# Reading an antibody interface, side chain by side chain

The starting design is an antibody Fv that rests against a secreted protein, or possibly one domain of it, using loops from both its heavy and light chains. The structures are models, and every gain, loss or tie described here is a computational estimate.

Target: MSDVRHVLVLPDRDAAEEAAEALGERFGVDEEPRLVRDALAGEDDAEDAQWLVVLRDEAAVLDPRELDEFAGEWDGWREEP

Starting design: VH: EVQLLESGGGLVQPGGSLRLSCAASGFFLRLRRMAWVRQAPGKGLEWVSRIRKRSGKTHYADSVKGRFTISRDNSKNTLYLQMNSLRAEDTAVYYCAGTQYIKLKLGGKNRFEKKIHWGQGTLVTVSS VL: DIQMTQSPSSLSASVGDRVTITCRASQSVGNELAWYQQKPGKAPKLLIYKASILSTGVPSRFSGSGSGTEFSLTISGLQPDDFATYYCQQEGPYPYTFGQGTKVEIK

Predicted structure:
């Protein structure tokens, strides 16, 4: 059983908050997306921290391309693993 | 070319009302974060209000909460500030501003470039 | 609400000088801090966002540093075009708030 996670990168706290709220409505996720300020994978400095919306997709049913397009509505993107 | 043009300023008596407009051209208002910022003569900047681009949720400075209402009309590409129960301390130049973030690839990493556009301002004078 | 306190309120300097303006937040704002330049009769101009990222088209003599509650704007090699008023603004929690401004004058 795979545990798929999606990370959306948003430009600031307000964009991340709005995207997280809309994500639950649009995609019908079971768990509330987590709002995190953290560095991206492969980055080792707190100064590189970004606003992230993290959600789990245990059944792997969410389309990564649709999530990327969704993040783009708030000027963001989906981060590749 | 992106432009923001405020209008609707003028002289008004205390207790009066005024509606400011900010017409956007060169971009869609619904795709930007929009805010009002004011500056009293000889004073510093004061953030007044903003509206979220998608949800339309609003936030206000304490000094104007309950008296001012920010709104937008996406079909007219125009932002508004309805100002009621005006006071002398509301005298200021009112700017609208729109923020956009652009994805920037730099050294193989994705980063954000912040763009903000300001109007030229419209003067509101609240005086007897 | 988060109060932003700038220091100094004004300063006089000569072309070529190095000047530093500080901004202190009453609570941590992480790196969510912007610096603006404003000349009389004009709208503010964004210089720096996220505490240290230079806005496109802004000369490299401007730099920003800091995080949490303490931030600075440095101008290395002051030019005639830099005589203006500078504002910090926190962009963390609402309401967003500006510092009171720092006027940089020619000596």
């Amino acid at each position: 059983m795979s545990d798929v996670r999606h990370v959306l990168v948003l430009p600031d706290r307000d964009a991340a908050e709005e995207a997280a709220e809309a994500l639950g409505e649009r995609f019908g996720v079971d768990e509330e997306p987590r709002l995190v300020r953290d560095a991206l994978a492969g980055e080792d400095d707190a100064e590189d921290a970004q606003w992230l919306v993290v959600l789990r997709d245990e059944a792997a049913v969410l389309d990564p391309r649709e999530l990327d397009e969704f993040a783009g509505e708030w000027d963001g993107w989906r981060e590749e693993p | 070319e992106v432009q923001l043009l405020e209008s609707g300023g003028g002289l008004v008596q205390p207790g009066g009302s005024l509606r400011l407009s900010c017409a956007a051209s060169g971009f869609f208002l619904r795709l930007r974060r929009m805010a009002w910022v004011r500056q009293a003569p000889g004073k510093g900047l004061e953030w007044v209000s903003r509206i979220r681009k998608r949800s339309g949720k609003t936030h206000y400075a304490d000094s104007v909460k309950g008296r001012f209402t920010i709104s937008r009309d996406n079909s007219k590409n125009t932002l508004y500030l309805q100002m009621n129960s005006l006071r002398a301390e509301d005298t200021a130049v009112y700017y609208c501003a729109g923020t956009q973030y652009i994805k920037l690839k730099l050294g193989g990493k994705n980063r954000f470039e912040k763009k903000i556009h300001w109007g030229q301002g419209t003067l509101v004078t609240v005086s007897s | 609400d988060i109060q932003m306190t700038q220091s100094p309120s004004s300063l006089s300097a000569s072309v070529g000088d190095r000047v530093t303006i500080t901004c202190r937040a009453s609570q941590s704002v992480g790196n969510e801090l912007a610096w603006y330049q404003q000349k009389p009769g004009k709208a503010p101009k964004l210089l720096i966002y996220k505490a240290s990222i230079l806005s496109t088209g802004v000369p490299s003599r401007f730099s920003g540093s800091g995080s949490g509650t303490e931030f600075s704007l440095t101008i290395s090699g002051l030019q005639p075009d830099d005589f203006a008023t500078y504002y910090c603004q926190q962009e963390g929690p609402y309401p967003y708030t500006f510092g009171q401004g720092t006027k940089v004058e020619i000596k």

Numbering is sequential along each chain. Antibody residues are marked heavy or light, and unmarked residues belong to the target.

Heavy Arg33, Arg50, Arg52, Lys53 and Arg54 form salt bridges across an acidic surface comprising Asp12, Asp14, Glu17, Glu21, Glu73 and Asp75. In CDR-H3, heavy Phe112 lies against Val9, Leu10, Pro11, Gly76 and Trp77, while heavy Arg111 pairs with Asp48. Alongside, light Asn31 hydrogen-bonds to Arg37, and light Glu32 to Trp51.

## CDR-H3 and CDR-L1

What happens when heavy Y101W is combined with light G30Y?

Result: The mutant ranks higher and becomes the running best. In CDR-H3, heavy Trp101 keeps the tyrosine's packing on Pro11 and Asp75 and its backbone hydrogen bond to Asp75, but gives up a hydrogen bond to Asp12. In CDR-L1, where glycine made no lasting contact, light Tyr30 rests on Arg37 and Trp51. The added aromatic surface plausibly helps, though neither change can take the credit alone.

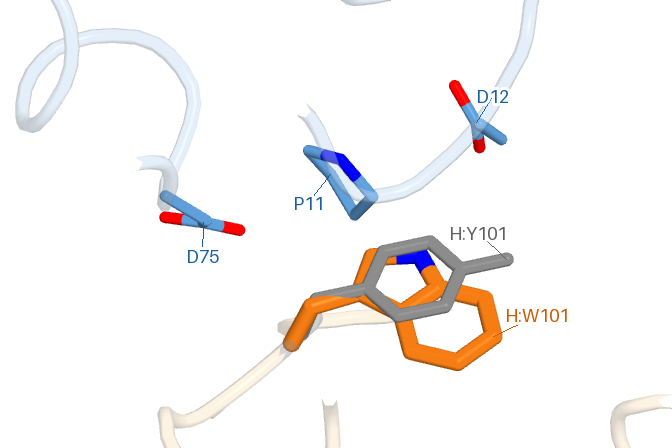
Heavy Y101W is shown near Pro11, Asp12 and Asp75, with the old side chain gray, the new one orange and target residues blue. In every panel, a dashed line is a polar contact in that particular model; a bond that most other predictions lack is treated as absent in the text.

How does light N31Y, the next position along CDR-L1, affect the design?

Result: It is predicted to weaken binding. The tyrosine reaches Asp44, Ala46 and Ala49, and other residues pick up contacts with Glu47. However, the hydrogen bond to Arg37 disappears and light Tyr30 leaves Trp51, so the new contacts seem a poor trade.

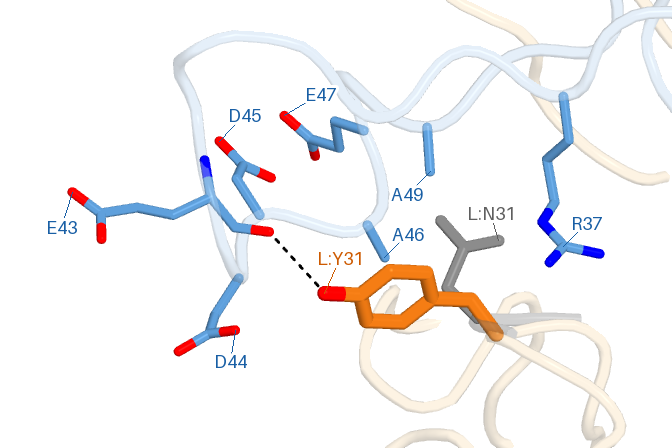
Light N31Y is shown with Arg37 and the loop around Asp44, Ala46 and Ala49.

What do light Y30F and light E32S do together?

Result: Computed binding goes down. Phenylalanine covers Arg37 and Trp51 as tyrosine did. Light Glu32 only grazes Asp12, Arg13, Arg37 and Trp51 in this model, and serine retains just a faint contact with Trp51. The missing hydroxyl or the missing acid could be responsible.

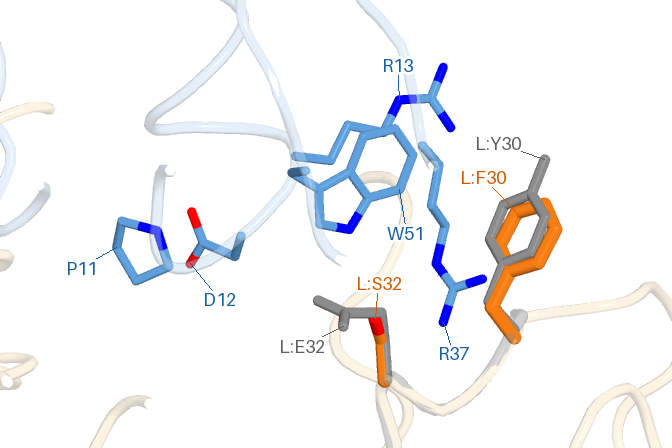
Light Y30F and E32S appear beside Asp12, Arg13, Arg37 and Trp51.

How does light Y30R compare with the running best?

Result: It ranks lower. Arginine still lies against Arg37 but loses Trp51 and brings two positive charges together. Although the target is acidic overall, this patch probably suits a neutral ring better.

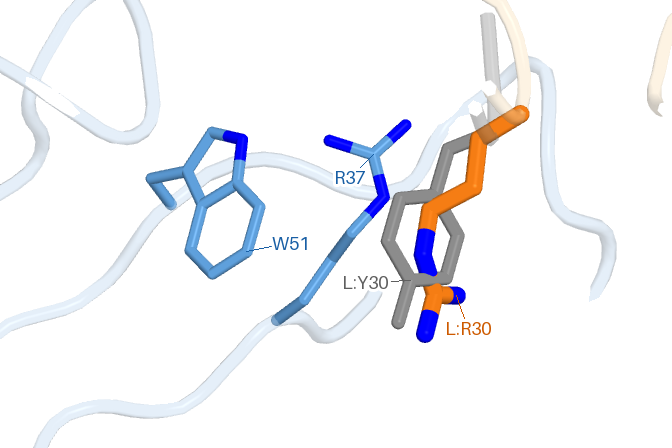
Light Y30R is drawn with Arg37 and Trp51.

What is the effect of heavy R111H with light E32A?

Result: The pair is predicted to be harmful. Heavy Arg111 bridges Glu43 and Asp48 in the running best, whereas the shorter, mostly uncharged histidine merely brushes Trp77. Alanine loses the faint contacts of light Glu32. This mutant cannot separate the two losses.

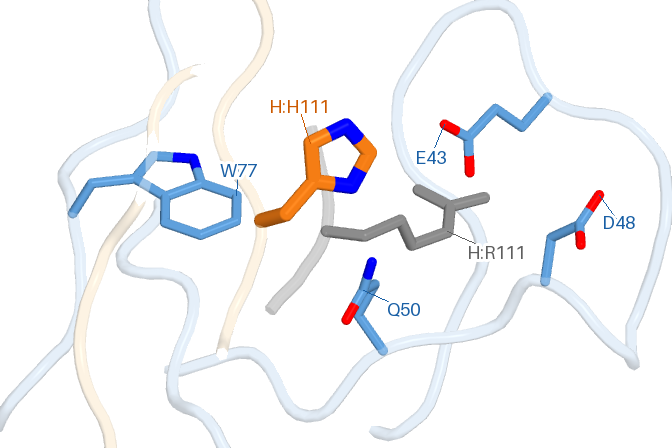
Heavy R111H is shown among Glu43, Asp48, Gln50 and Trp77.

## The heavy-chain loops

What follows from heavy R33K in CDR-H1 and heavy R52L in CDR-H2?

Result: Computed binding stays about level, and the running best is kept. Heavy Lys33 preserves the salt bridges to Asp12 and Asp14. Heavy Leu52 gives up a salt bridge to Asp14 but still packs against Asp14 and Glu18. That packing may be enough while neighboring positive residues continue to pair with Asp14.

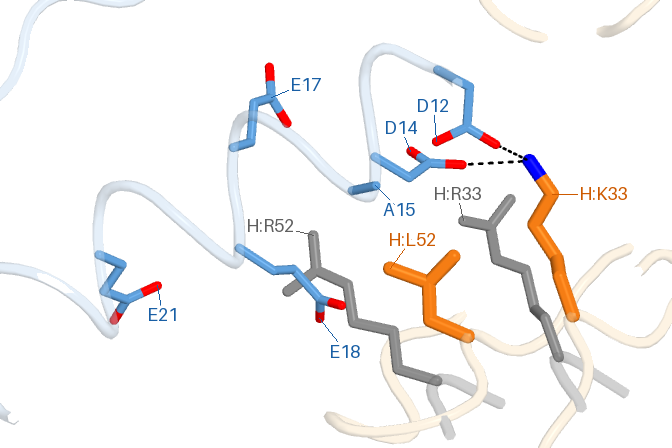
Heavy R52L and R33K are shown near Asp12, Asp14 and Glu18.

Does heavy K103R, in CDR-H3, make a difference?

Result: It is predicted to be harmless, with no clear gain, and is not carried forward. Lysine and arginine both lie against Trp77, and either long, positive side chain seems to suit the aromatic ring.

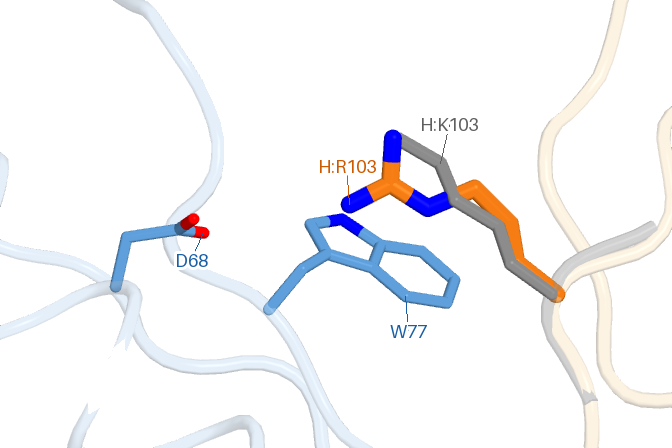
Heavy K103R is drawn with Asp68 and Trp77.

How do heavy R54K and heavy F112L fare as a pair?

Result: The mutant ranks far lower. In CDR-H2, lysine packs on Glu73 and Trp74 just as arginine did. Heavy Leu112 keeps Pro11 and Trp77 but no longer reaches Val9, Leu10 or Gly76, and heavy Arg33 loses Asp14. An underfilled hydrophobic patch is the likeliest explanation, although neither change is tested alone.

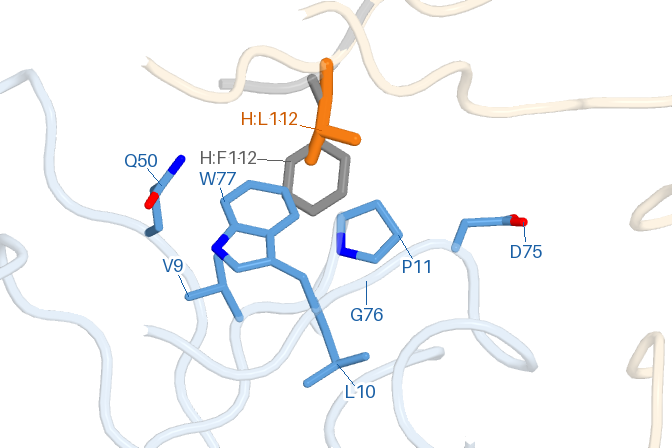
Heavy F112L is shown with Val9, Leu10, Pro11, Gly76 and Trp77.

What happens with heavy K53Y and light Y30K?

Result: Together they are predicted to weaken binding. In CDR-H2, heavy Tyr53 exchanges the salt bridge to Asp75 for a hydrogen bond to Asp12 and broad packing that includes Ala15, Glu18 and Trp74. Light Lys30 loses Trp51 and hardly meets Arg37. This echoes the arginine at light position 30, so the heavy-chain change need not be the cause.

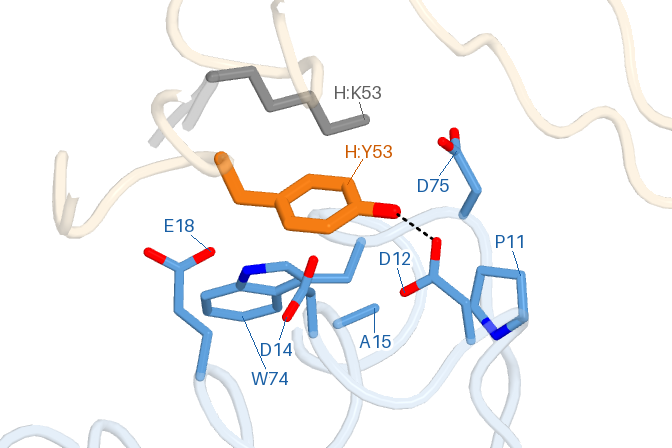
Heavy K53Y appears among Asp12, Asp14, Ala15, Glu18, Trp74 and Asp75.

Where do heavy R50K and heavy R52Y, both in CDR-H2, leave the design?

Result: Computed binding falls. Heavy Lys50 keeps the salt bridge to Asp14, but heavy Tyr52 abandons that residue and lies against Glu18 and Trp74. Heavy Arg33 also shifts from Asp14 to Asp75, and heavy Ser55 loses its backbone hydrogen bond to Glu18. Since leucine at heavy position 52 was tolerated in another pair, this rearrangement is a likelier cause than lost charge alone.

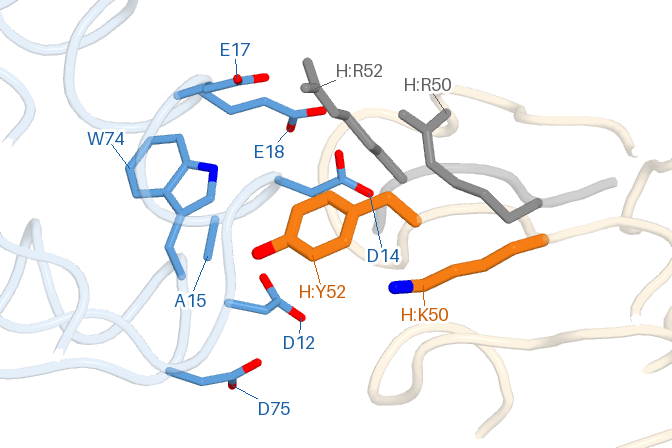
Heavy R52Y and R50K are shown near Asp14, Glu18, Trp74 and Asp75.

## The light-chain loops and CDR-H3

What does light G92F do in CDR-L3?

Result: It is predicted to strengthen binding, and the mutant becomes the running best. Glycine scarcely touched Arg13, whereas phenylalanine packs against both Arg13 and Trp51. A flat ring suits arginine and tryptophan neighbors and probably fills unused space. The gain comes even though heavy Arg54 now sits near the like-charged Arg26.

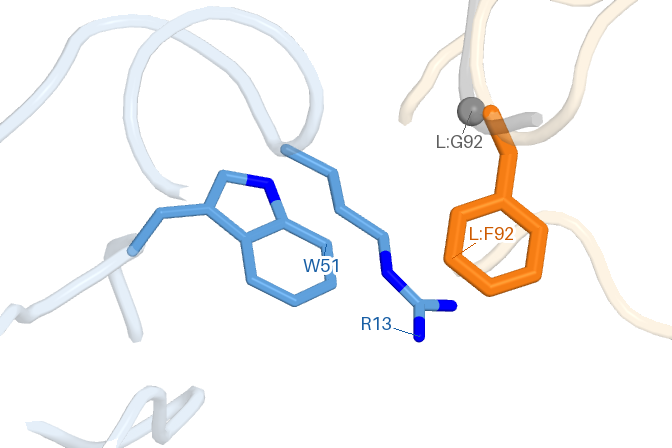
Light G92F is drawn with Arg13 and Trp51.

How does light N31T with light I53N compare?

Result: The ranking is about the same, so neither change is kept. Threonine preserves the hydrogen bond to Arg37 that tyrosine lost, suggesting that a small polar residue fits here. Light position 53, in CDR-L2, makes no lasting target contact with either side chain.

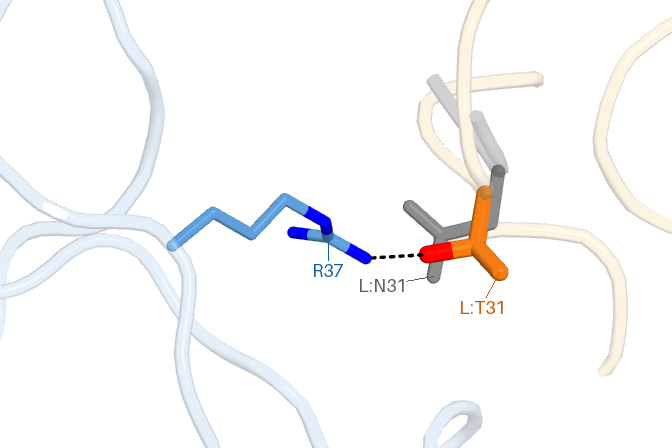
Light N31T is shown beside Arg37.

What does heavy K103R do now that light Phe92 is present?

Result: Again, computed binding hardly moves. Arginine takes over the same contact with Trp77, and the running best retains lysine.

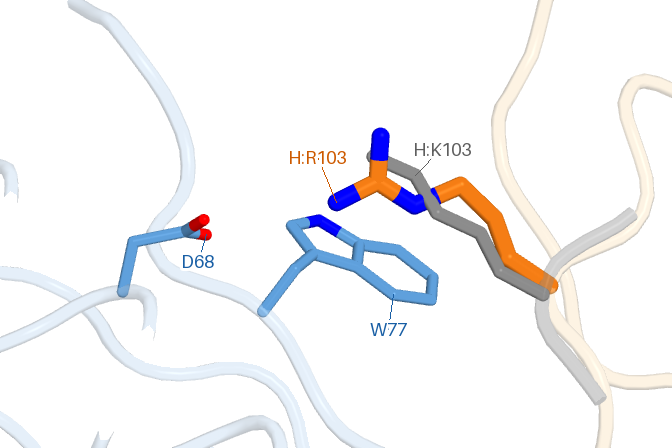
Heavy K103R appears with Asp68 and Trp77.

What is the effect of heavy R111H by itself?

Result: It is predicted to be harmful. The salt bridges to Glu43 and Asp48 give way to a glancing contact with Trp77, and heavy Arg33 loses Asp14. With the change isolated, the likely lesson is that this acidic pair needs a long, positive partner.

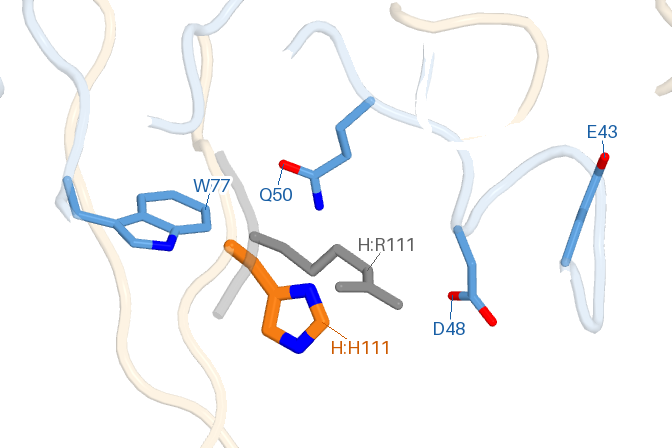
Heavy R111H is drawn with Glu43, Asp48, Gln50 and Trp77.

How does light E32D fare?

Result: The mutant ranks lower. Aspartate keeps the hydrogen bond that light Glu32 makes to Trp51 in the running best, and adds a salt bridge to Arg37. However, light Phe92 loses Arg13, and light Lys50 ends up near the like-charged Arg37. These shifts may outweigh the new bridge, though the contacts do not settle the matter.

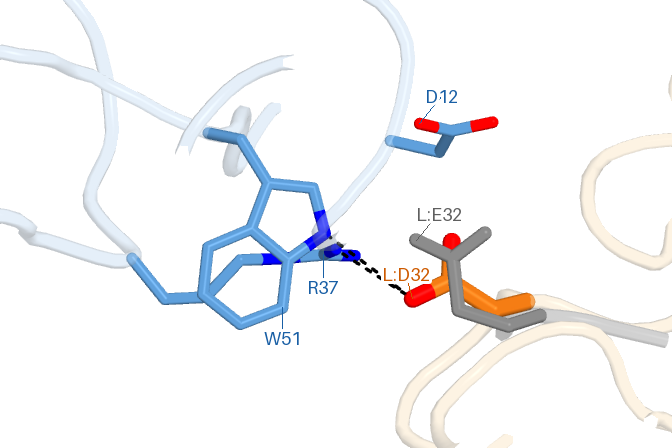
Light E32D is shown with Asp12, Arg37 and Trp51.

## What this target wants

The best design overall carries heavy Y101W, light G30Y and light G92F. It ranks far higher than the start, and its interface is predicted with moderate confidence.

Final design: VH: EVQLLESGGGLVQPGGSLRLSCAASGFFLRLRRMAWVRQAPGKGLEWVSRIRKRSGKTHYADSVKGRFTISRDNSKNTLYLQMNSLRAEDTAVYYCAGTQWIKLKLGGKNRFEKKIHWGQGTLVTVSS VL: DIQMTQSPSSLSASVGDRVTITCRASQSVYNELAWYQQKPGKAPKLLIYKASILSTGVPSRFSGSGSGTEFSLTISGLQPDDFATYYCQQEFPYPYTFGQGTKVEIK

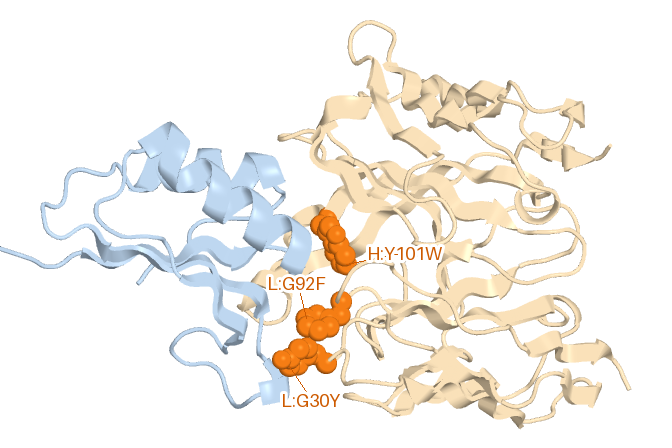
The final complex shows the target in pale blue, the binder in pale orange and the side chains that differ from the start as orange spheres.

The predictions favor aromatic side chains around Arg13, Arg37 and Trp51. Light Phe92 is the clearest case, and light Tyr30 is preferred to arginine. In CDR-H3, they support a large ring at heavy position 112 for the patch around Pro11 and Trp77, with tryptophan at heavy position 101, though the evidence for both comes from paired changes.

Against the acidic surfaces, they favor heavy Arg111 for Glu43 and Asp48, and positive residues at heavy positions 33 and 50 near Asp12 and Asp14. Heavy position 103 accepts lysine or arginine. Light position 31 suits a small hydrogen-bonding residue, and light position 32 does best as glutamate, since every mutant that shortens it ranks lower.

The predictions argue against positive charge at light position 30, tyrosine at light position 31, and smaller side chains at heavy positions 111 and 112. They also caution against adding a contact at the expense of those its neighbors already make.